Substitutions in a nanobody directed at a Caballeronia DUF3331 protein

The target was a DUF3331 domain-containing protein from Caballeronia, possibly a single domain of it.

Target sequence: MGPAANGHVSITIRERLTSRTASVSWSDSQLGCFAEQVWSLGRARVEDVCSISGEHIARGDPVFRPRKMRPPAINERSVIAAHHVLDAPLAE

Starting nanobody, numbered sequentially along the chain: EVQLVESGGGLVQAGGSLRLFCAASGFTFSSATMAWLRQAPGKRREWVALIGKKGLAIYADSVKDRFTISRDNAKNTVSLQMNSLKPEDTAIYFCARLSSSEPRLWGQGTQVTVSS

Folding the sequences together gives this model.
């Protein structure tokens, strides 16, 4: 992993669970990891940066983010542009 | 240079159907993620449907199971089949490329009006 903030994060789309949810593997060399976490489709509420690619995310763009949980996940504010889920290989 | 030209809009009664088309040029269409968005009077532009380069699609909750996005990479077109139309679907519909690194280009849009 690189030294930049996004260089500390590894995200893999494991599989698309439904039309609006995906199973995602997320890890951060400093914060921890989730081997499998459900991420759900939504829209960006603010301008943001995609955690996979670093691409700009505009307000209202389709994104996937970790499903809400109790207590909040360490990566609760992480987002990825939705096309990464669409273009990921499907697990079989 | 990049152009997206929408067509197929019109006036339709509630419960009816329309099919929108988007002709794209000026970029590598087969490698792009494409979208339909819409803007109703007095409202913010909202995404409606997104289709990836491999043809997988996602939809906004409000149109799921009624709208179908598709693409034809040989013709550089994206289409949106809209069934079971409701008055709240009334909007200008825009075709867009959802690229983070390229300036977004919106065509002039195509008006869809659904009468009750």
């Amino acid at each position: 992993m690189g030294p930049a903030a996004n260089g500390h994060v590894s995200i893999t789309i494991r599989e698309r669970l439904t039309s609006r949810t995906a199973s995602v593997s997320w890890s951060d060399s400093q914060l921890g990891c989730f081997a499998e976490q459900v991420w759900s489709l939504g829209r960006a509420r603010v301008e943001d940066v995609c955690s996979i690619s670093g691409e700009h995310i505009a307000r209202g763009d389709p994104v996937f983010r970790p499903r809400k949980m109790r207590p909040p996940a360490i990566n609760e504010r992480s987002v990825i542009a939705a096309h990464h889920v669409l273009d990921a290989p499907l697990a079989e | 240079e990049v152009q997206l030209v929408e067509s197929g809009g019109g006036l339709v009664q509630a419960g009816g159907s329309l099919r929108l088309f988007c002709a794209a040029s000026g970029f590598t269409f087969s490698s792009a993620t494409m979208a339909w968005l819409r803007q109703a009077p007095g409202k913010r532009r909202e995404w409606v449907a997104l289709i990836g380069k491999k043809g997988l699609a996602i939809y906004a909750d409000s149109v799921k199971d009624r709208f179908t996005i598709s693409r034809d990479n040989a013709k550089n077109t994206v289409s949106l089949q809209m069934n079971s139309l409701k008055p709240e679907d009334t909007a200008i519909y825009f075709c867009a490329r959802l690229s983070s690194s390229e300036p977004r280009l919106w065509g002039q849009g195509t008006q869809v009006t659904v009468s009750s």

All structures and binding effects described here were predicted from computer models of the interface, and none was measured.

1. The first mutant combined L50V and Y59H in CDR2 of the nanobody. L50 lay against target P62, A82 and L86, and Y59 made a backbone hydrogen bond to target R20. The pair seemed to hurt predicted binding, and the starting design remained the incumbent. The mutant could not be placed reliably on the target. Valine is shorter than leucine and may have filled that nonpolar patch less well, though the histidine could have contributed too.

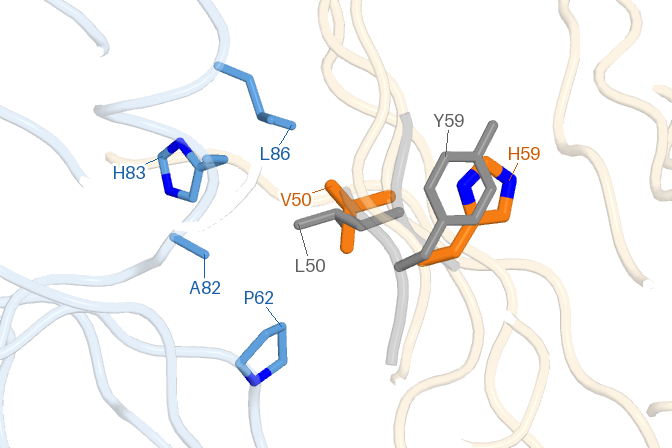
L50V and Y59H with target P62, A82, H83 and L86, showing old side chains in gray, new ones in orange and target residues in blue. Dashes in these pictures mark polar contacts in a single prediction; the description keeps to bonds found in a majority of the models.

2. Next came A57G and I58R, also in CDR2. A57 had no consistent contact with the target, whereas I58 rested on target L41 and L86. In the computational screen, these substitutions were predicted to weaken binding and were dropped. No dependable binding mode emerged. A charged arginine would be a poor partner for leucines, and the glycine may also have loosened the backbone.

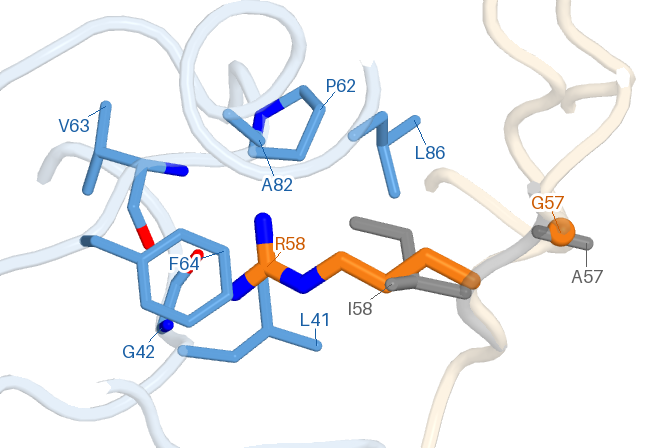
I58R and A57G overlaid on the incumbent's pose, with target L41, P62, F64 and L86.

3. Consider L56F with I58K. Nanobody L56 only grazed target R16, L86 and L90, and I58 again started out against the target's L41 and L86. This combination tended to worsen computed binding and was set aside. Its position on the target was uncertain. Like the previous mutant, it put a positive charge at 58, which suggested that the site preferred a nonpolar side chain, although neither charge was tested alone.

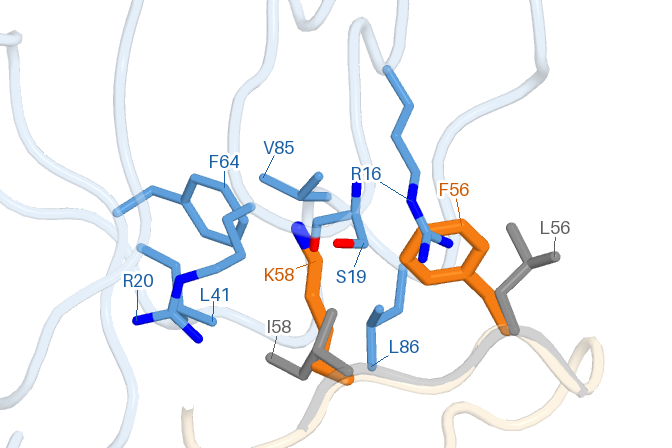
I58K and L56F overlaid on the incumbent's pose, with target R16, L41, F64 and L86.

4. L50W and I51A changed adjacent CDR2 residues. L50 occupied the patch formed by target P62, A82 and L86, while I51 made only glancing contact with that same leucine. The prediction flagged this mutant as probably looser than the incumbent, which stayed. The models offered no trustworthy complex. Tryptophan may have been too bulky for the patch, or trimming I51 may have removed support beneath the loop.

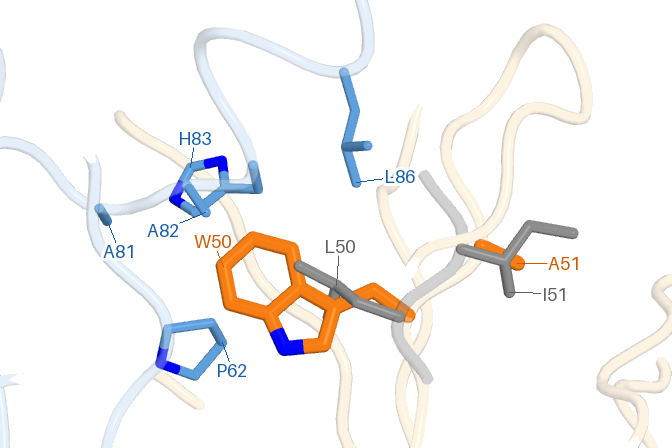
L50W and I51A with target P62, A82, H83 and L86.

5. G52D was tried on its own. This CDR2 glycine sat just within reach of L86 and D87 on the target's helix. Following the substitution, the modelled complex was less stable, and the glycine was retained. There was no convincing pose to inspect. A side chain here may simply have lacked room, and a carboxylate would also be expected to repel target D87.

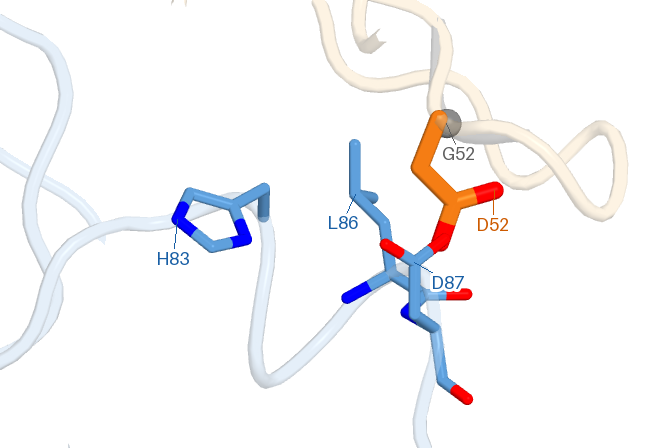
G52D overlaid on the incumbent's pose, with target H83, L86 and D87.

6. G52I was then paired with L56I. Both original residues touched the target lightly, G52 at L86 and D87, and L56 at R16, L86 and L90. Relative to the incumbent, the mutant was predicted to bind worse and was discarded. Its docking was unresolved. Isoleucine is uncharged, so crowding or the loss of glycine's backbone freedom offered a broader explanation for position 52 than repulsion, with the caveat that 56 had also changed.

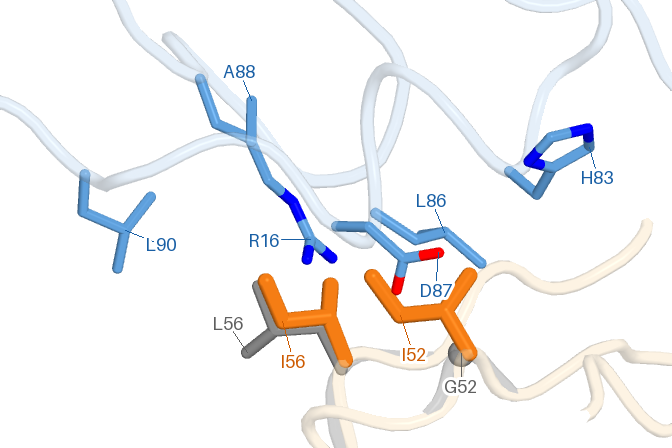
G52I and L56I overlaid on the incumbent's pose, with target R16, H83, L86 and D87.

7. This mutant carried L50V, K53R and L56D. In the incumbent, L50 covered target P62, A82 and L86, K53 leaned on target D87 and hydrogen-bonded to it through the backbone, and L56 skirted target R16, L86 and L90. The set seemed to hurt computed binding and was not kept. No reliable arrangement was found. Arginine preserved the charge at 53, so the shorter valine or an aspartate near the target's leucines looked the likelier cause, but the effects could not be separated.

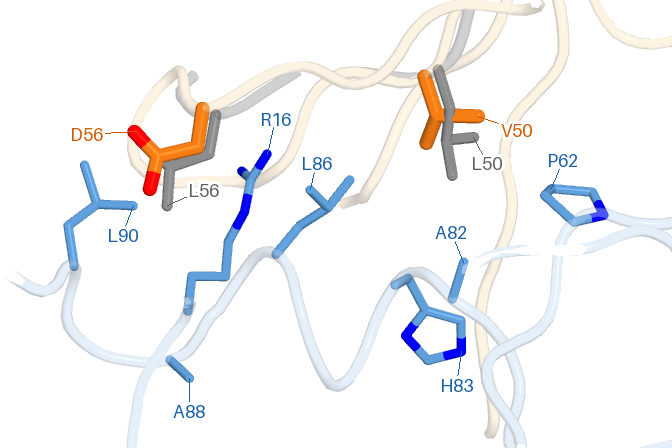
L50V and L56D with target R16, P62, A82, L86 and L90.

8. G52Y and I58F put aromatic rings into CDR2. G52 had been at the edge of target L86 and D87, and I58 had been seated on target L41 and L86. The screen predicted weaker binding, leaving the starting design in place. The mutant had no well-defined pose. Tyrosine fitted the idea that position 52 tolerated little besides glycine, and that alone could have masked whatever phenylalanine did at 58.

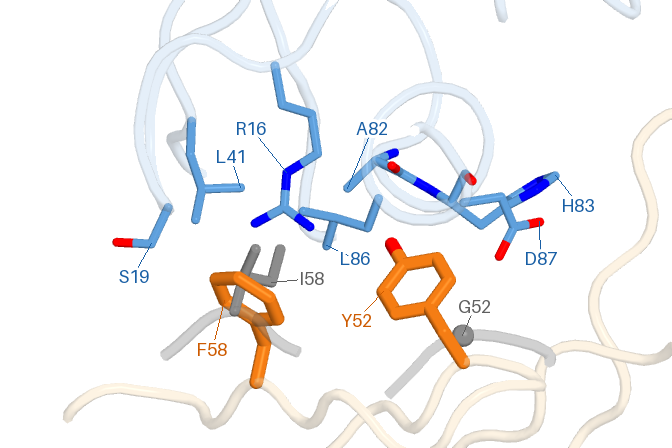
I58F and G52Y with target L41, H83, L86 and D87.

9. Consider K54Y, a single substitution in CDR2. The lysine had brushed target D87, A88 and P89, where the helix gave way to a loop. The change tended to improve predicted binding, and this mutant became the incumbent. Y54 settled against target D87, while the backbone hydrogen bond from nanobody Y59 to target R20 disappeared. A broad, rigid ring probably covered the end of the helix better than a flexible lysine, even though the lysine's charge had complemented the aspartate.

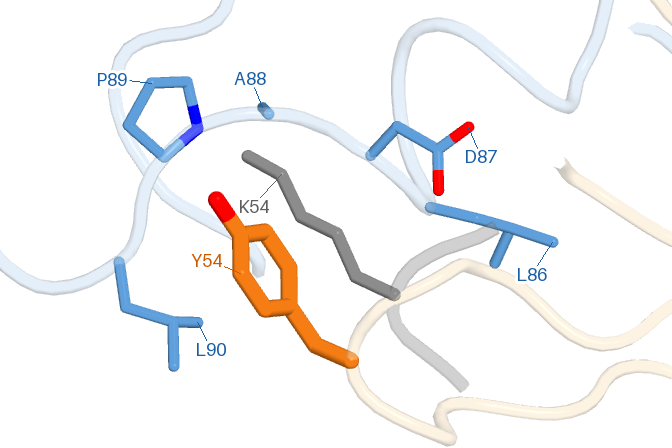
K54Y with target L86, D87, A88, P89 and L90.

10. S100K moved the search to CDR3. In the new incumbent, S100 made light contact with target S53, E55, H83 and H84. The mutant was flagged as probably looser in the prediction, so serine stayed. K100 only skimmed target E55 and H83, without forming a salt bridge, and nanobody Y54 lost its close contact with target D87. The longer side chain may have nudged the nanobody out of position, gaining little from the nearby negative charge.

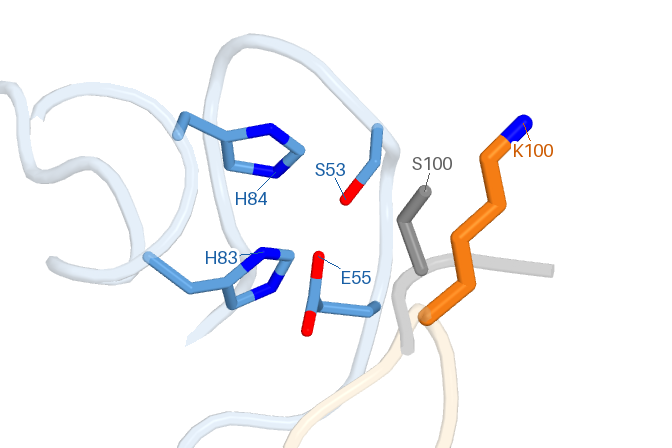
S100K with target S53, E55, H83 and H84.

11. Y54I and S100Y were tested together. Y54 had rested on target D87, and S100 had lain loosely beside target S53, E55, H83 and H84. Following these substitutions, the computed complex was less stable, and neither was adopted. Y100 did press against target S53, H83 and H84, but I54 no longer engaged D87 and merely grazed target R16 and L86. Losing the ring at 54 may have outweighed the new packing, or a large residue at 100 may again have disturbed the fit.

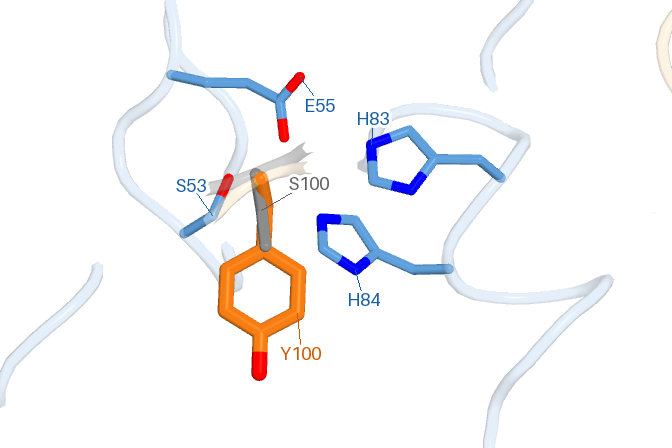
S100Y with target S53, E55, H83 and H84.

12. S31F, K53S and R104E touched each of the CDRs. S31 had no regular target contact, K53 had its packing and backbone hydrogen bond with target D87, and R104 by now formed a salt bridge with target D61. Relative to the incumbent, this mutant was expected to bind worse and was rejected. The models did not settle on a credible complex. Removing positive charges that faced aspartates, and reversing the one at 104, was a plausible cause, though no substitution was isolated.

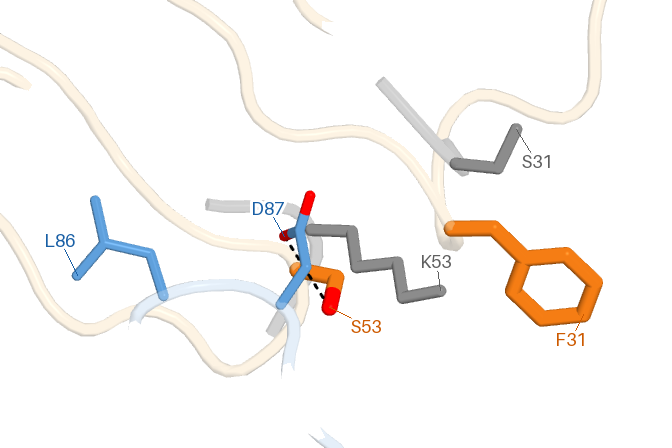
K53S and S31F with target L86 and D87.

13. L98V and P103G both lay in CDR3, and neither original residue contacted the target consistently. The pair seemed to help predicted binding and was carried forward with K54Y. V98 now lay against target H83, as did nanobody L50, while G103 stayed clear of the target. A smaller residue at 98 and a more flexible backbone at 103 may have let the nanobody sit closer to the helix, but the credit could not be divided.

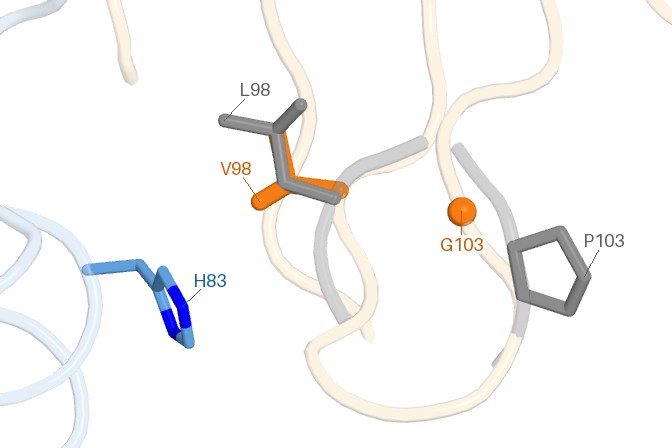
L98V and P103G with target H83.

14. This mutant combined A32Y and T33S in CDR1 with Y59F in CDR2. A32 made no steady contact, T33 touched target H83 and hydrogen-bonded to target D87, and Y59 lightly met target L41. The screen predicted stronger binding, and all three substitutions joined the incumbent. S33 kept the hydrogen bond, as its hydroxyl allowed, but gave up the packing against H83. Y32 remained off the target, and F59 just reached target R20. These contacts did not explain the gain.

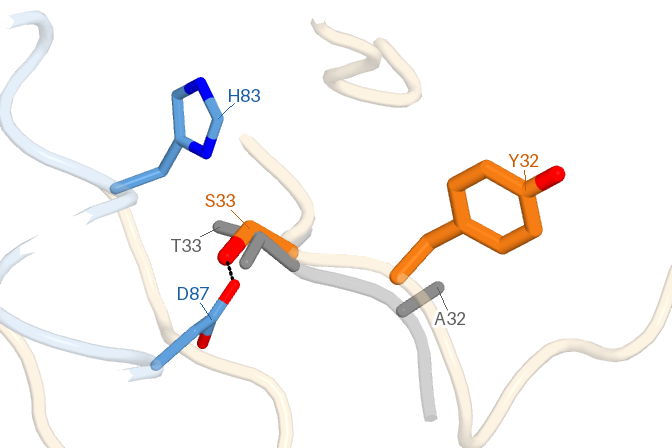
T33S and A32Y with target H83 and D87.

15. Consider L50I, which exchanged a CDR2 leucine for its isomer. L50 was by then nestled against target A82, H83 and L86. The substitution tended to worsen modelled binding, and leucine was kept. I50 contacted target P62 and L86 instead. Nanobody W47 gained contact with target D61 and nanobody A57 made a backbone hydrogen bond to target R16, but nanobody R44 came away from target R59. Together with the valine and tryptophan mutants, this suggested that the site needed leucine's particular shape, and that hydrophobicity alone was insufficient.

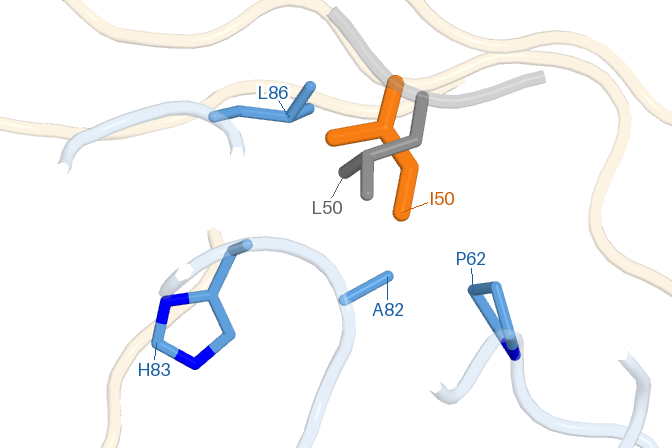
L50I with target P62, A82, H83 and L86.

16. K53A, Y54M and L56Q altered the tip of CDR2. K53 and Y54 both lay against target D87, K53 also hydrogen-bonded to it through the backbone, and L56 now rested on target R16. The prediction flagged this mutant as probably far looser than the incumbent, and it was dropped. A53 preserved the backbone bond but lost the packing, M54 hardly reached D87, and Q56 traded its packing for a hydrogen bond to R16. The loss of side-chain cover around D87 was a likely cause, which hydrogen bonds apparently could not offset, though the individual shares were unknown.

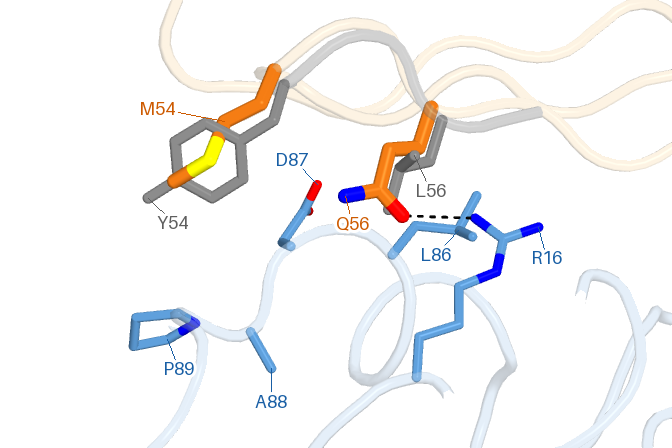
L56Q and Y54M with target R16, L86, D87, A88 and P89.

The best design overall was mutant 14, carrying A32Y, T33S, K54Y, Y59F, L98V and P103G. It was predicted to bind far better than the starting nanobody, and its interface was modelled with confidence.

Final sequence: EVQLVESGGGLVQAGGSLRLFCAASGFTFSSYSMAWLRQAPGKRREWVALIGKYGLAIFADSVKDRFTISRDNAKNTVSLQMNSLKPEDTAIYFCARVSSSEGRLWGQGTQVTVSS

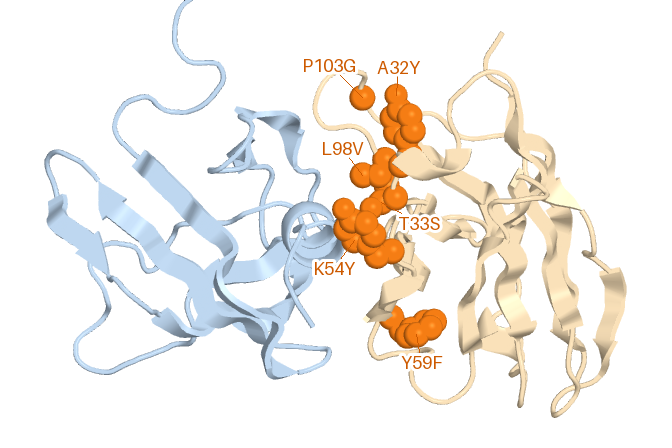
The whole final complex, with the target in pale blue, the nanobody in pale orange and the side chains that differ from the start as orange spheres.

Taken together, the predictions favored a binder that fitted closely around the target's helix from A82 to D87. On its nonpolar side, they favored leucine at nanobody 50 against target A82, H83 and L86, and isoleucine at 58 against target L41 and L86. Nanobody V98 added contact with target H83, and framework W47 covered target R43 and P62. Target D87 was best served by a hydroxyl at nanobody 33, the backbone and long side chain of K53, and an aromatic ring at 54, where tyrosine was the only substitution to improve the prediction on its own.

Around this core, the favored design placed L56 on target R16 and a small polar S100 where it could hydrogen-bond to target E55 and H84. Salt bridges joined nanobody R104 to target D61 and nanobody D61 to target R20. Like charges remained close, with nanobody R44 by target R59 and nanobody K64 by target R20, but relieving them was never tested. The predictions argued against replacing G52, reshaping L50 or putting lysine at 100. Less directly, from combined substitutions, they disfavored a positive charge at 58, an aromatic ring at 100, a negative charge at 104, and stripping the packing from 53 and 54.